The target is a glutathione S-transferase family protein from Pseudomonadota: MYTLYYSPRACSLATQVILRELGQDIEIIDKSNVSNFNAINPVGSIPVLVDEGKVLTEGVAILLYVLQKHHSPMLPGDPLGYHRAVQDMLFANATMHPAYSKLFFIANNVVDEQSKLDLLHKASLRINELWQVVESRLHECDFLGGEQLSAADVLLAVYSHWGHLFAVDIKIGEHTRAMIQRVEARASFVQSLAAEQAQSCSL

The starting antibody Fv, numbered sequentially along each chain: VH: QITLKESGPTLVKPTQTLTLTCTVSGFDLKSSLINWIRQPPGKALEWLGVILLFDRKRYNAAFMSRLTITKDNSKNQVVLTMNNMDPVDTATYYCARLASESSARVLGYWGQGTLVTVSS VL: DIQMTQSPSSLSASVGDRVTITCKASQDIWKGLAWYQQKPGKAPKLLIYDASKLHTGVPDRFSGSGYGTDFTFTISSLQPEDIATYFCQQTYTLSATFGQGTKLEIK

The predicted pose of the binder on its target:
């Protein structure tokens, strides 16, 4: 039994999806319902995963831990395959995610409306460049993992929805949209959304 | 004071082209998103399209084939052009801008609207 | 296209009453929902954005809630000046979609 601290539709959704792909039982806890969350993670961020009393932080480190523990083909055993899986997860979490984080920072901190909209637009141009990189990878394959789902595909599918919070034009190519649709059609993704929705209704 | 005002013909004949102008003041049009929305008499609001930064555009698919939105920053104007008007296009037409305290896609500033009647 | 369905289509209530209007999206729109007030012959006025946040200058008797597909708009104590049509808008996509509206009347 895993316990996952999450925020609705945040990067922790990908952690939930991957745990369900691994057939694992999960309890989810909304960070907003936790008094003194900094006692659990001093950084104050999600995801946080608890495995039999072990507290794990940093989204990609959590994914590596669970993928290795459960011998998932999403984390290949050979050195080259392993490197490619880690590289793709870090593209999502260390390259794409920070590009989106600029949108949240600008929206929350820039006071002058015209400066805010201009900066949001410029940040969106970088995001669109990164989605072009993903698109070019997907011309020949259904997933970044090739013919099979990878953890990076799940991370990117989660991030792909964040643009709707902002007055920007995010451009995602047809092959990338097809990959996202495949990820979102999986039982693991559907169940993860339903679990987050059920928690919101009980509040 | 932020203002938007729609102007143009109030009566057009079927098959004619409608041209409406939204004249703005109190903000920098170059750095703003302007929407066109219409409301047929007694009916729901219908979104027509938006002109984004750097003259990028998005249109409602139902109107896409006959709709053009353009912007002239030097005149503080956004222009809606709609071809092949039909009596079902009779509506009040609004231009609208995003709310100031949000980066979200919400319309905080509206023009007063202009009724356009399409009849022979 | 994302369809927005409002309920009820019309409503009569007394001054001081609690009024509730609902809006349902045909697909998950997260918190991408706004509420507007429109008085006869006037442009719409924004009341609530991001499902629950009050627009500047809106009285706190107006509130909103919801997440995903089901959203609620509430007037906690109805005032005479609240006679209007109220409608929702999904803000999840650039192609905005509006509910059909709820006409509110005072008894």
């Amino acid at each position: 039994m895993y316990t996952l601290y999450y925020s609705p539709r945040a990067c922790s959704l990908a952690t939930q999806v991957i745990l369900r792909e691994l057939g694992q039982d999960i309890e989810i806890i909304d960070k907003s319902n936790v008094s003194n969350f900094n006692a659990i993670n001093p950084v104050g961020s999600i995801p946080v995963l608890v495995d039999e009393g072990k507290v794990l932080t940093e989204g990609v480190a959590i994914l590596l831990y669970v993928l290795q523990k459960h011998h998932s083909p999403m984390l290949p055993g050979d050195p080259l395959g392993y490197h490619r899986a880690v590289q793709d997860m870090l593209f999502a979490n260390a390259t794409m995610h920070p590009a989106y984080s600029k949108l949240f920072f600008i929206a929350n901190n820039v006071v002058d409306e015209q400066s805010k909209l201009d900066l949001l637009h410029k940040a969106s141009l970088r995001i669109n460049e990164l989605w072009q990189v993903v698109e070019s990878r997907l011309h020949e394959c259904d997933f970044l993992g090739g013919e099979q789902l990878s953890a990076a595909d799940v991370l990117l599918a989660v991030y792909s929805h964040w643009g709707h919070l902002f007055a920007v034009d995010i451009k995602i190519g047809e092959h990338t949209r097809a990959m996202i649709q495949r990820v979102e059609a999986r039982a693991s993704f559907v169940q993860s959304l339903a679990a987050e929705q059920a928690q919101s209704c009980s509040l | 004071q932020i203002t938007l005002k729609e102007s143009g013909p109030t009566l057009v004949k079927p098959t004619q082209t409608l041209t409406l102008t939204c004249t703005v003041s109190g903000f920098d049009l170059k750095s703003s998103l302007i929407n066109w929305i219409r409301q047929p008499p007694g009916k729901a609001l219908e979104w027509l399209g938006v002109i984004l930064l750097f003259d990028r555009k998005r249109y409602n698919a139902a109107f896409m084939s006959r709709l053009t939105i353009t912007k002239d920053n030097s005149k503080n104007q956004v222009v809606l052009t709609m071809n092949n008007m039909d009596p079902v296009d009779t509506a009040t037409y609004y231009c609208a801008r995003l709310a100031s305290e949000s980066s979200a896609r919400v319309l905080g500033y509206w023009g007063q609207g202009t009724l356009v009647t399409v009849s022979s | 296209d994302i369809q927005m369905t409002q309920s009820p289509s019309s409503l009569s209530a007394s001054v001081g009453d609690r009024v509730t209007i609902t809006c349902k999206a045909s697909q998950d729109i997260w918190k991408g929902l706004a509420w507007y007030q429109q008085k006869p012959g006037k442009a719409p006025k924004l009341l609530i954005y991001d499902a629950s946040k009050l627009h500047t200058g809106v009285p706190d008797r107006f509130s909103g809630s919801g997440y995903g597909t089901d959203f609620t708009f509430t007037i906690s104590s109805l005032q005479p000046e609240d006679i209007a049509t109220y409608f929702c808008q999904q803000t999840y996509t650039l192609s905005a979609t509006f509910g059909q509206g709820t006409k509110l009347e005072i008894k």

All structures and effects described here are computed predictions, and none has been tested by experiment.

## Design 1: VH 103 and 105

Introduced into the starting Fv, the first working design, VH S103I and R105H are predicted to impair binding. Ser103 makes a backbone-to-backbone hydrogen bond with target Ala167, while Arg105 rests against target His164 and hydrogen-bonds to the backbone of Phe166 and Val168. Histidine may be too short to replace arginine, but the variant cannot be placed reliably.

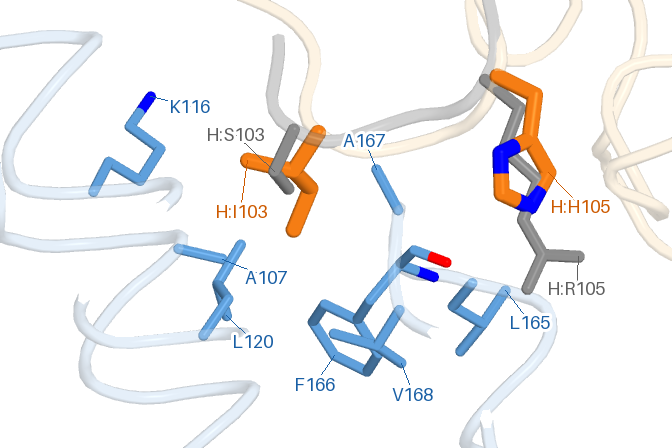
VH S103I and R105H near target Phe166, Ala167 and Val168, with old side chains gray, new ones orange and target residues blue. The close-ups each come from a single predicted structure, whose polar contacts are dashed; the discussion ignores those that don't recur across predictions.

## Design 2: VH 52 and 103

After VH L52M and S103L, predicted binding is reduced. Leu52 originally lies against target Asp169, and Ser103 bonds to target Ala167. A larger residue at 103 might crowd that backbone pairing, although the new geometry is uncertain and either mutation could be responsible.

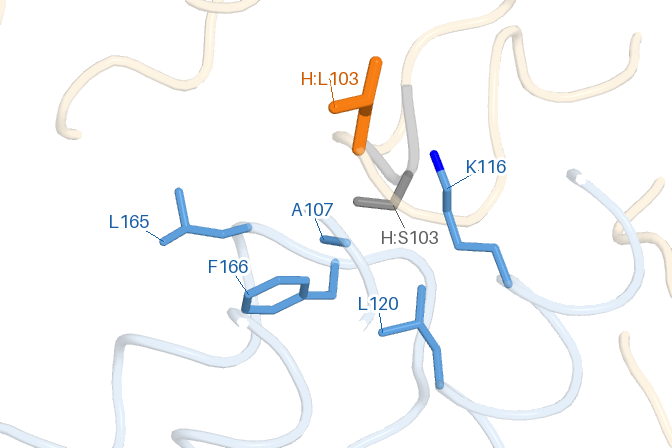
VH S103L, overlaid on the working design's pose, near target Ala107, Lys116 and Leu120.

## Design 3: VH 103 and 105

With VH S103T and R105L, computed affinity falls. No dependable arrangement emerges, but a leucine side chain cannot donate the hydrogen bonds that Arg105 gives the target backbone, a plausible source of the loss.

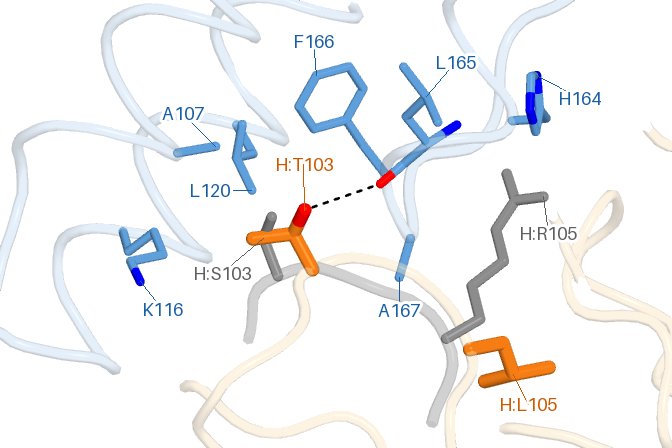
VH S103T and R105L near target His164, Phe166 and Ala167.

## Design 4: VH 28 and VL 92

The variant with VH D28Q and VL Y92S is predicted to be a weaker binder. VH Asp28 touches target Gln114, and VL Tyr92 hydrogen-bonds to target His161 while lying against His164. Serine keeps a hydroxyl but probably lacks the reach for both contacts; its position is unresolved.

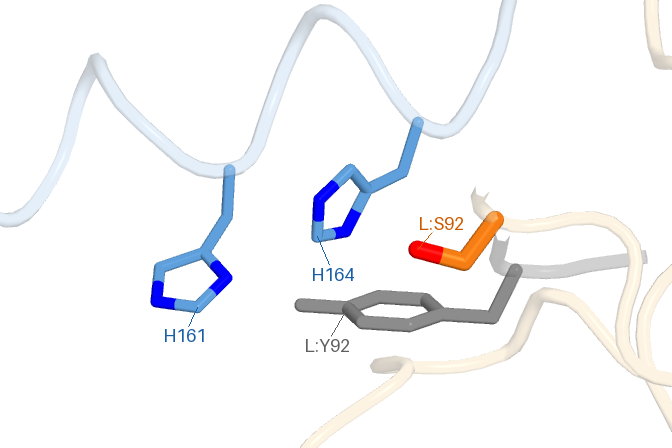
VL Y92S beside target His161 and His164.

## Design 5: VH 97 and 100

Compared with the working design, the Fv carrying VH R97V and S100E shows a modelled loss of affinity. The mutations remove Arg97's salt bridge to target Glu113 and put an acid where Ser100 grazes that same residue. Charge repulsion is a reasonable inference, though no reliable structure supports it.

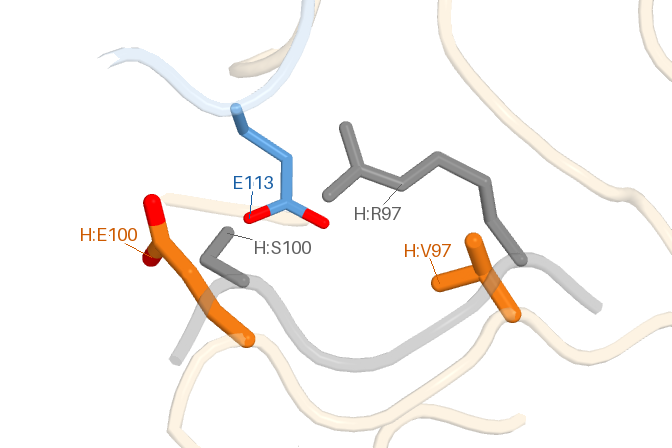
VH R97V and S100E beside target Glu113.

## Design 6: VH 103 and VL 29

With VH S103Y and VL I29T, binding is expected to decrease, so the starting Fv remains the working design. Tyrosine adds bulk where VH Ser103 pairs with target Ala167. VL Ile29 only brushes target His164 and may instead support its own loop. The complex is too uncertain to separate these effects.

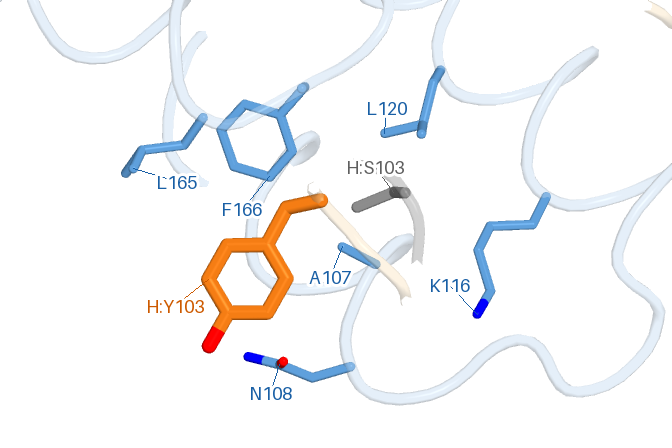
VH S103Y among target Ala107, Asn108, Lys116 and Leu120.

## Design 7: VH 54 and 56

Swapped into the working design, VH F54Y and R56Q greatly boost predicted binding, and both are carried forward. Tyr54 keeps the ring contact with target His121 and adds a hydrogen bond to Asp118. Gln56 gives up arginine's salt bridge with target Asp169, but escapes the like charge of target Lys171 and hydrogen-bonds to His121.

VH Leu53 also gains target Asp118, while VH Leu52 loosens from target Asp169 and VL Trp30 from target His164. New hydrogen bonds and reduced repulsion apparently outweigh the losses, though neither mutation can be credited alone.

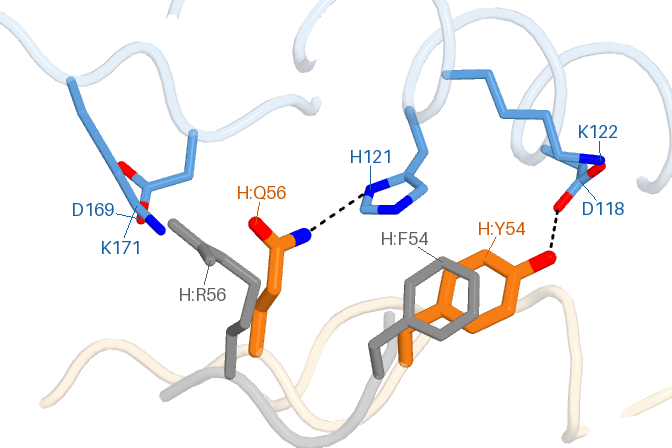
VH F54Y and R56Q with target Asp118, His121, Asp169 and Lys171.

## Design 8: VL 28 and 30

After VL D28T and W30E, modelled binding is sharply reduced. Both original residues hold target Arg9, Asp28 through a salt bridge and Trp30 through packing that extends to target Leu165. The variant has no well-defined placement, but removing both partners of Arg9 probably undermines this patch.

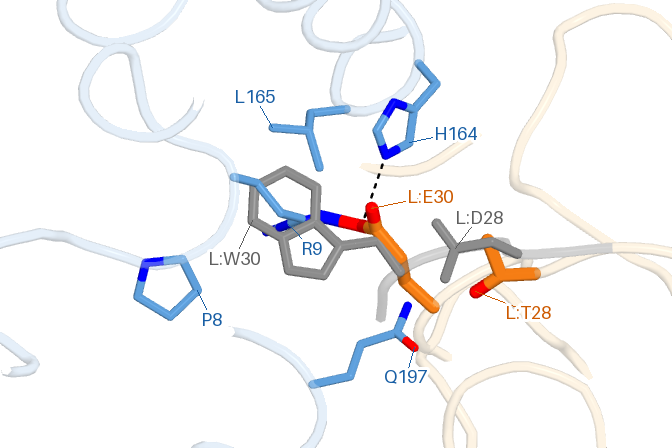
VL D28T and W30E near target Arg9, His164 and Leu165.

## Design 9: VH 98 and VL 30

Predicted affinity drops with VH L98M and VL W30D. VH 98 is marginal to the interface either way. VL Asp30 forms a salt bridge with target Arg9 and a hydrogen bond to His164, but lacks tryptophan's contact with Leu165; VH Leu53 also leaves target Asp118. Polar contacts, which carry a desolvation cost, may not repay the lost aromatic surface.

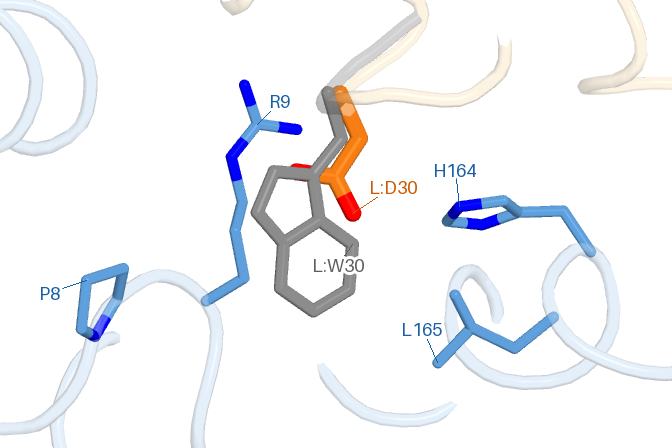
VL W30D with target Pro8, Arg9, His164 and Leu165.

## Design 10: VH 53 and VL 94

VH L53Y with VL L94I gives a weaker predicted binder. VH Tyr53 keeps target Leu117 but trades Asp118 for His121, which loses its hydrogen bond with VH Gln56. VL Ile94 only skims target Asp169, where leucine sat closely. Competition for His121 and looser packing could both contribute.

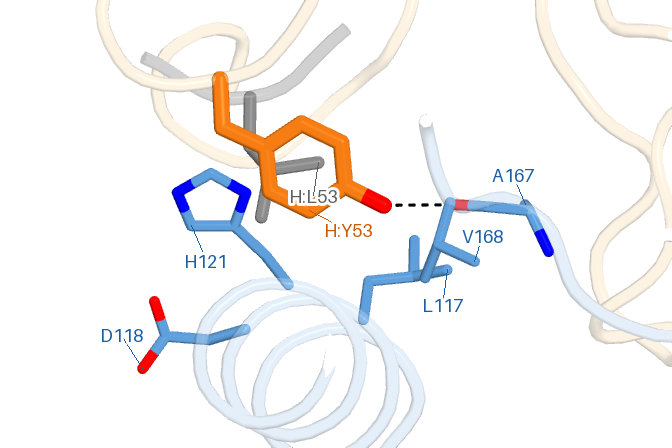
VH L53Y near target Leu117, Asp118 and His121.

## Design 11: VH 54 and 103

Relative to the working design, VH Y54K with S103T shows a computed loss of affinity. Thr103 retains the backbone bond to target Ala167 and adds contacts with Ala107, Lys116 and Leu120, so threonine appears to fit. Lys54 still touches target His121 but loses the hydrogen bond to Asp118, and VH Gln56 no longer bonds to His121. These losses may dominate.

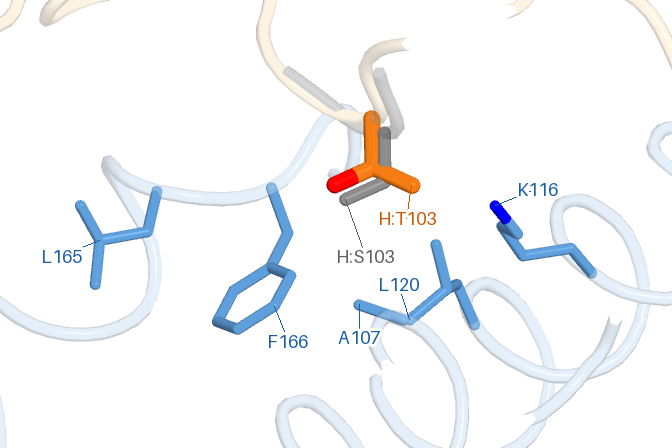
VH S103T among target Ala107, Lys116 and Leu120.

## Design 12: VH 28 and 99

Once VH D28N and A99R are introduced, binding is expected to decrease. Asn28 turns a packing contact with target Gln114 into a hydrogen bond. Arg99 finds no lasting partner, although alanine lay near target Glu113. VH Arg97 loses its salt bridge and VH Ser103 its backbone bond, suggesting a disturbed CDR-H3 loop.

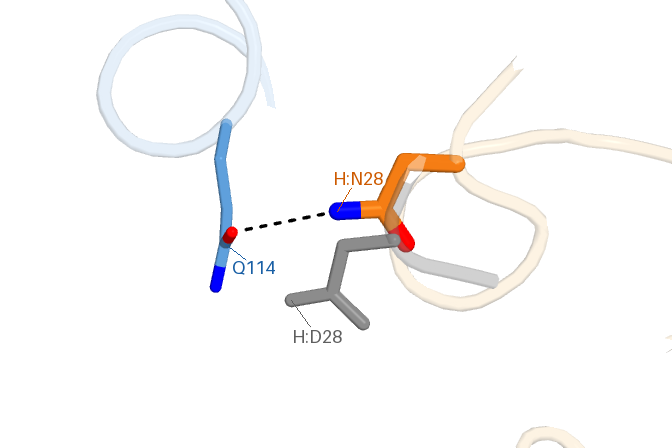
VH D28N beside target Gln114.

## Design 13: VH 53 and 58

VH L53V and R58K leave predicted binding about the same and are not kept. Lys58 preserves the salt bridge to target Asp169, suggesting that either cation serves. Val53 contacts target His121 instead of Leu117 and Asp118, and VL Trp30 regains target His164.

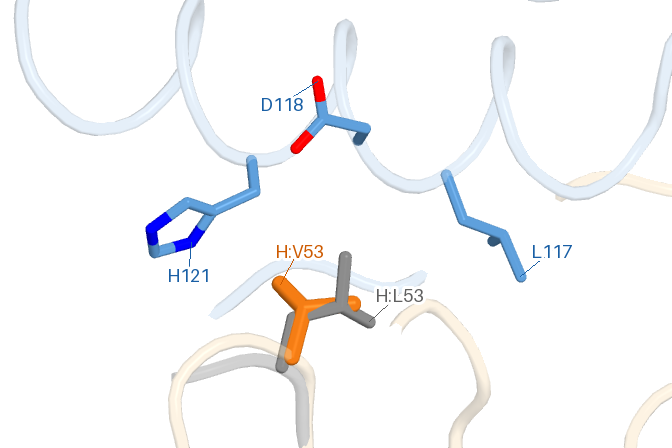
VH L53V near target Leu117, Asp118 and His121.

## Design 14: VH 104 and 105

After VH A104I and R105T, modelled binding is reduced. Ile104 lies along target Ala167, Val168 and Asp169, where alanine contributed little. Thr105, however, keeps none of arginine's packing or hydrogen bonds, and VH Gln56 releases target His121. The added nonpolar surface seemingly cannot compensate.

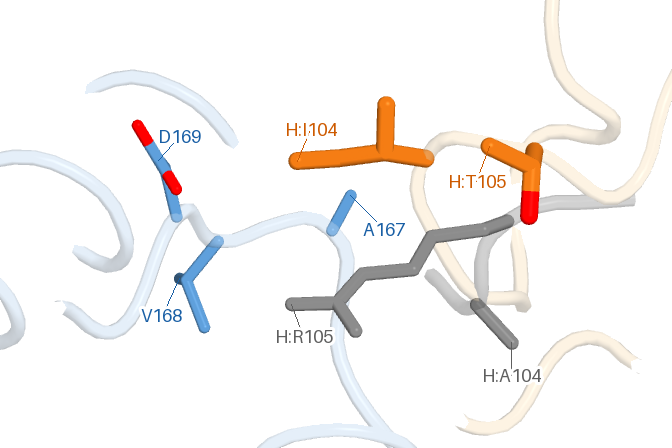
VH A104I and R105T near target Ala167, Val168 and Asp169, with the earlier binder overlaid on the new pose.

## Design 15: VH 52 and VL 91

Predicted affinity improves with VH L52W and VL T91Y, and both are kept. VH Trp52 covers target Val168 and Asp169, whereas leucine scarcely reached Asp169. VL 91 only grazes target His164 before and after. VH Ser103 gains target Ala107 and VL Trp30 gains target Trp162, although VH Arg58 nears the like charge of target Lys171. The broad indole is the likelier contributor, but it is not tested alone.

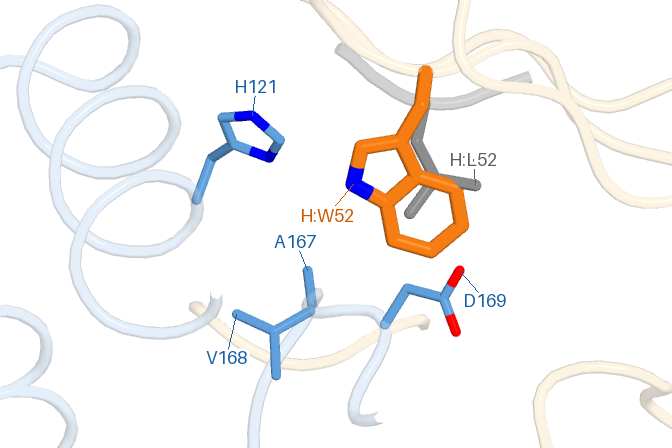
VH L52W near target Ala167, Val168 and Asp169.

## What the target asks of a binder

The best design carries VH L52W, F54Y and R56Q with VL T91Y, and is predicted to bind far better than the starting Fv: VH: QITLKESGPTLVKPTQTLTLTCTVSGFDLKSSLINWIRQPPGKALEWLGVIWLYDQKRYNAAFMSRLTITKDNSKNQVVLTMNNMDPVDTATYYCARLASESSARVLGYWGQGTLVTVSS VL: DIQMTQSPSSLSASVGDRVTITCKASQDIWKGLAWYQQKPGKAPKLLIYDASKLHTGVPDRFSGSGYGTDFTFTISSLQPEDIATYFCQQYYTLSATFGQGTKLEIK

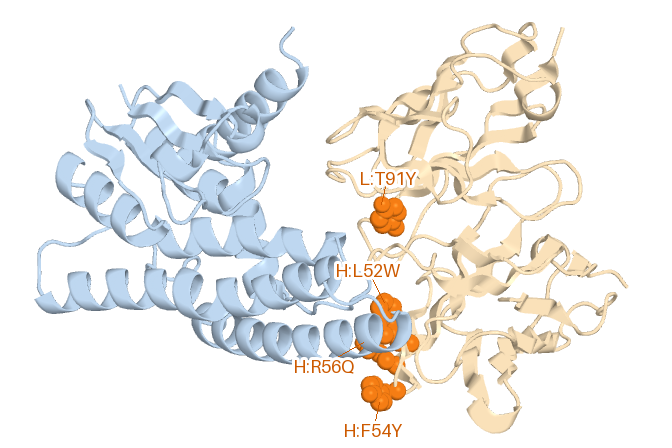
The final complex, with the target pale blue, the binder pale orange and the mutated side chains as orange spheres.

The predictions favor aromatic and neutral polar residues in CDR-H2: tryptophan at VH 52 over target Val168 and Asp169, tyrosine at VH 54 for target Asp118 and His121, and glutamine at VH 56, which now hydrogen-bonds to target Asp169. In CDR-H3, they favor a small residue at VH 103 and arginine at VH 105, both bonding to the target backbone at 166–168.

Complementary charges flank this center: VH Arg97 for target Glu113, a cation at VH 58 for target Asp169, and VL Asp28 for target Arg9. VL Trp30 covers target Arg9 and Leu165, while VL Tyr92 engages target His161 and His164.

With the caution that every mutation is tested in a pair, the predictions argue against acids at VL 30 or VH 100, bulk at VH 99 or 103, and replacing VH Arg105. New contacts seldom help when established hydrogen bonds are lost nearby.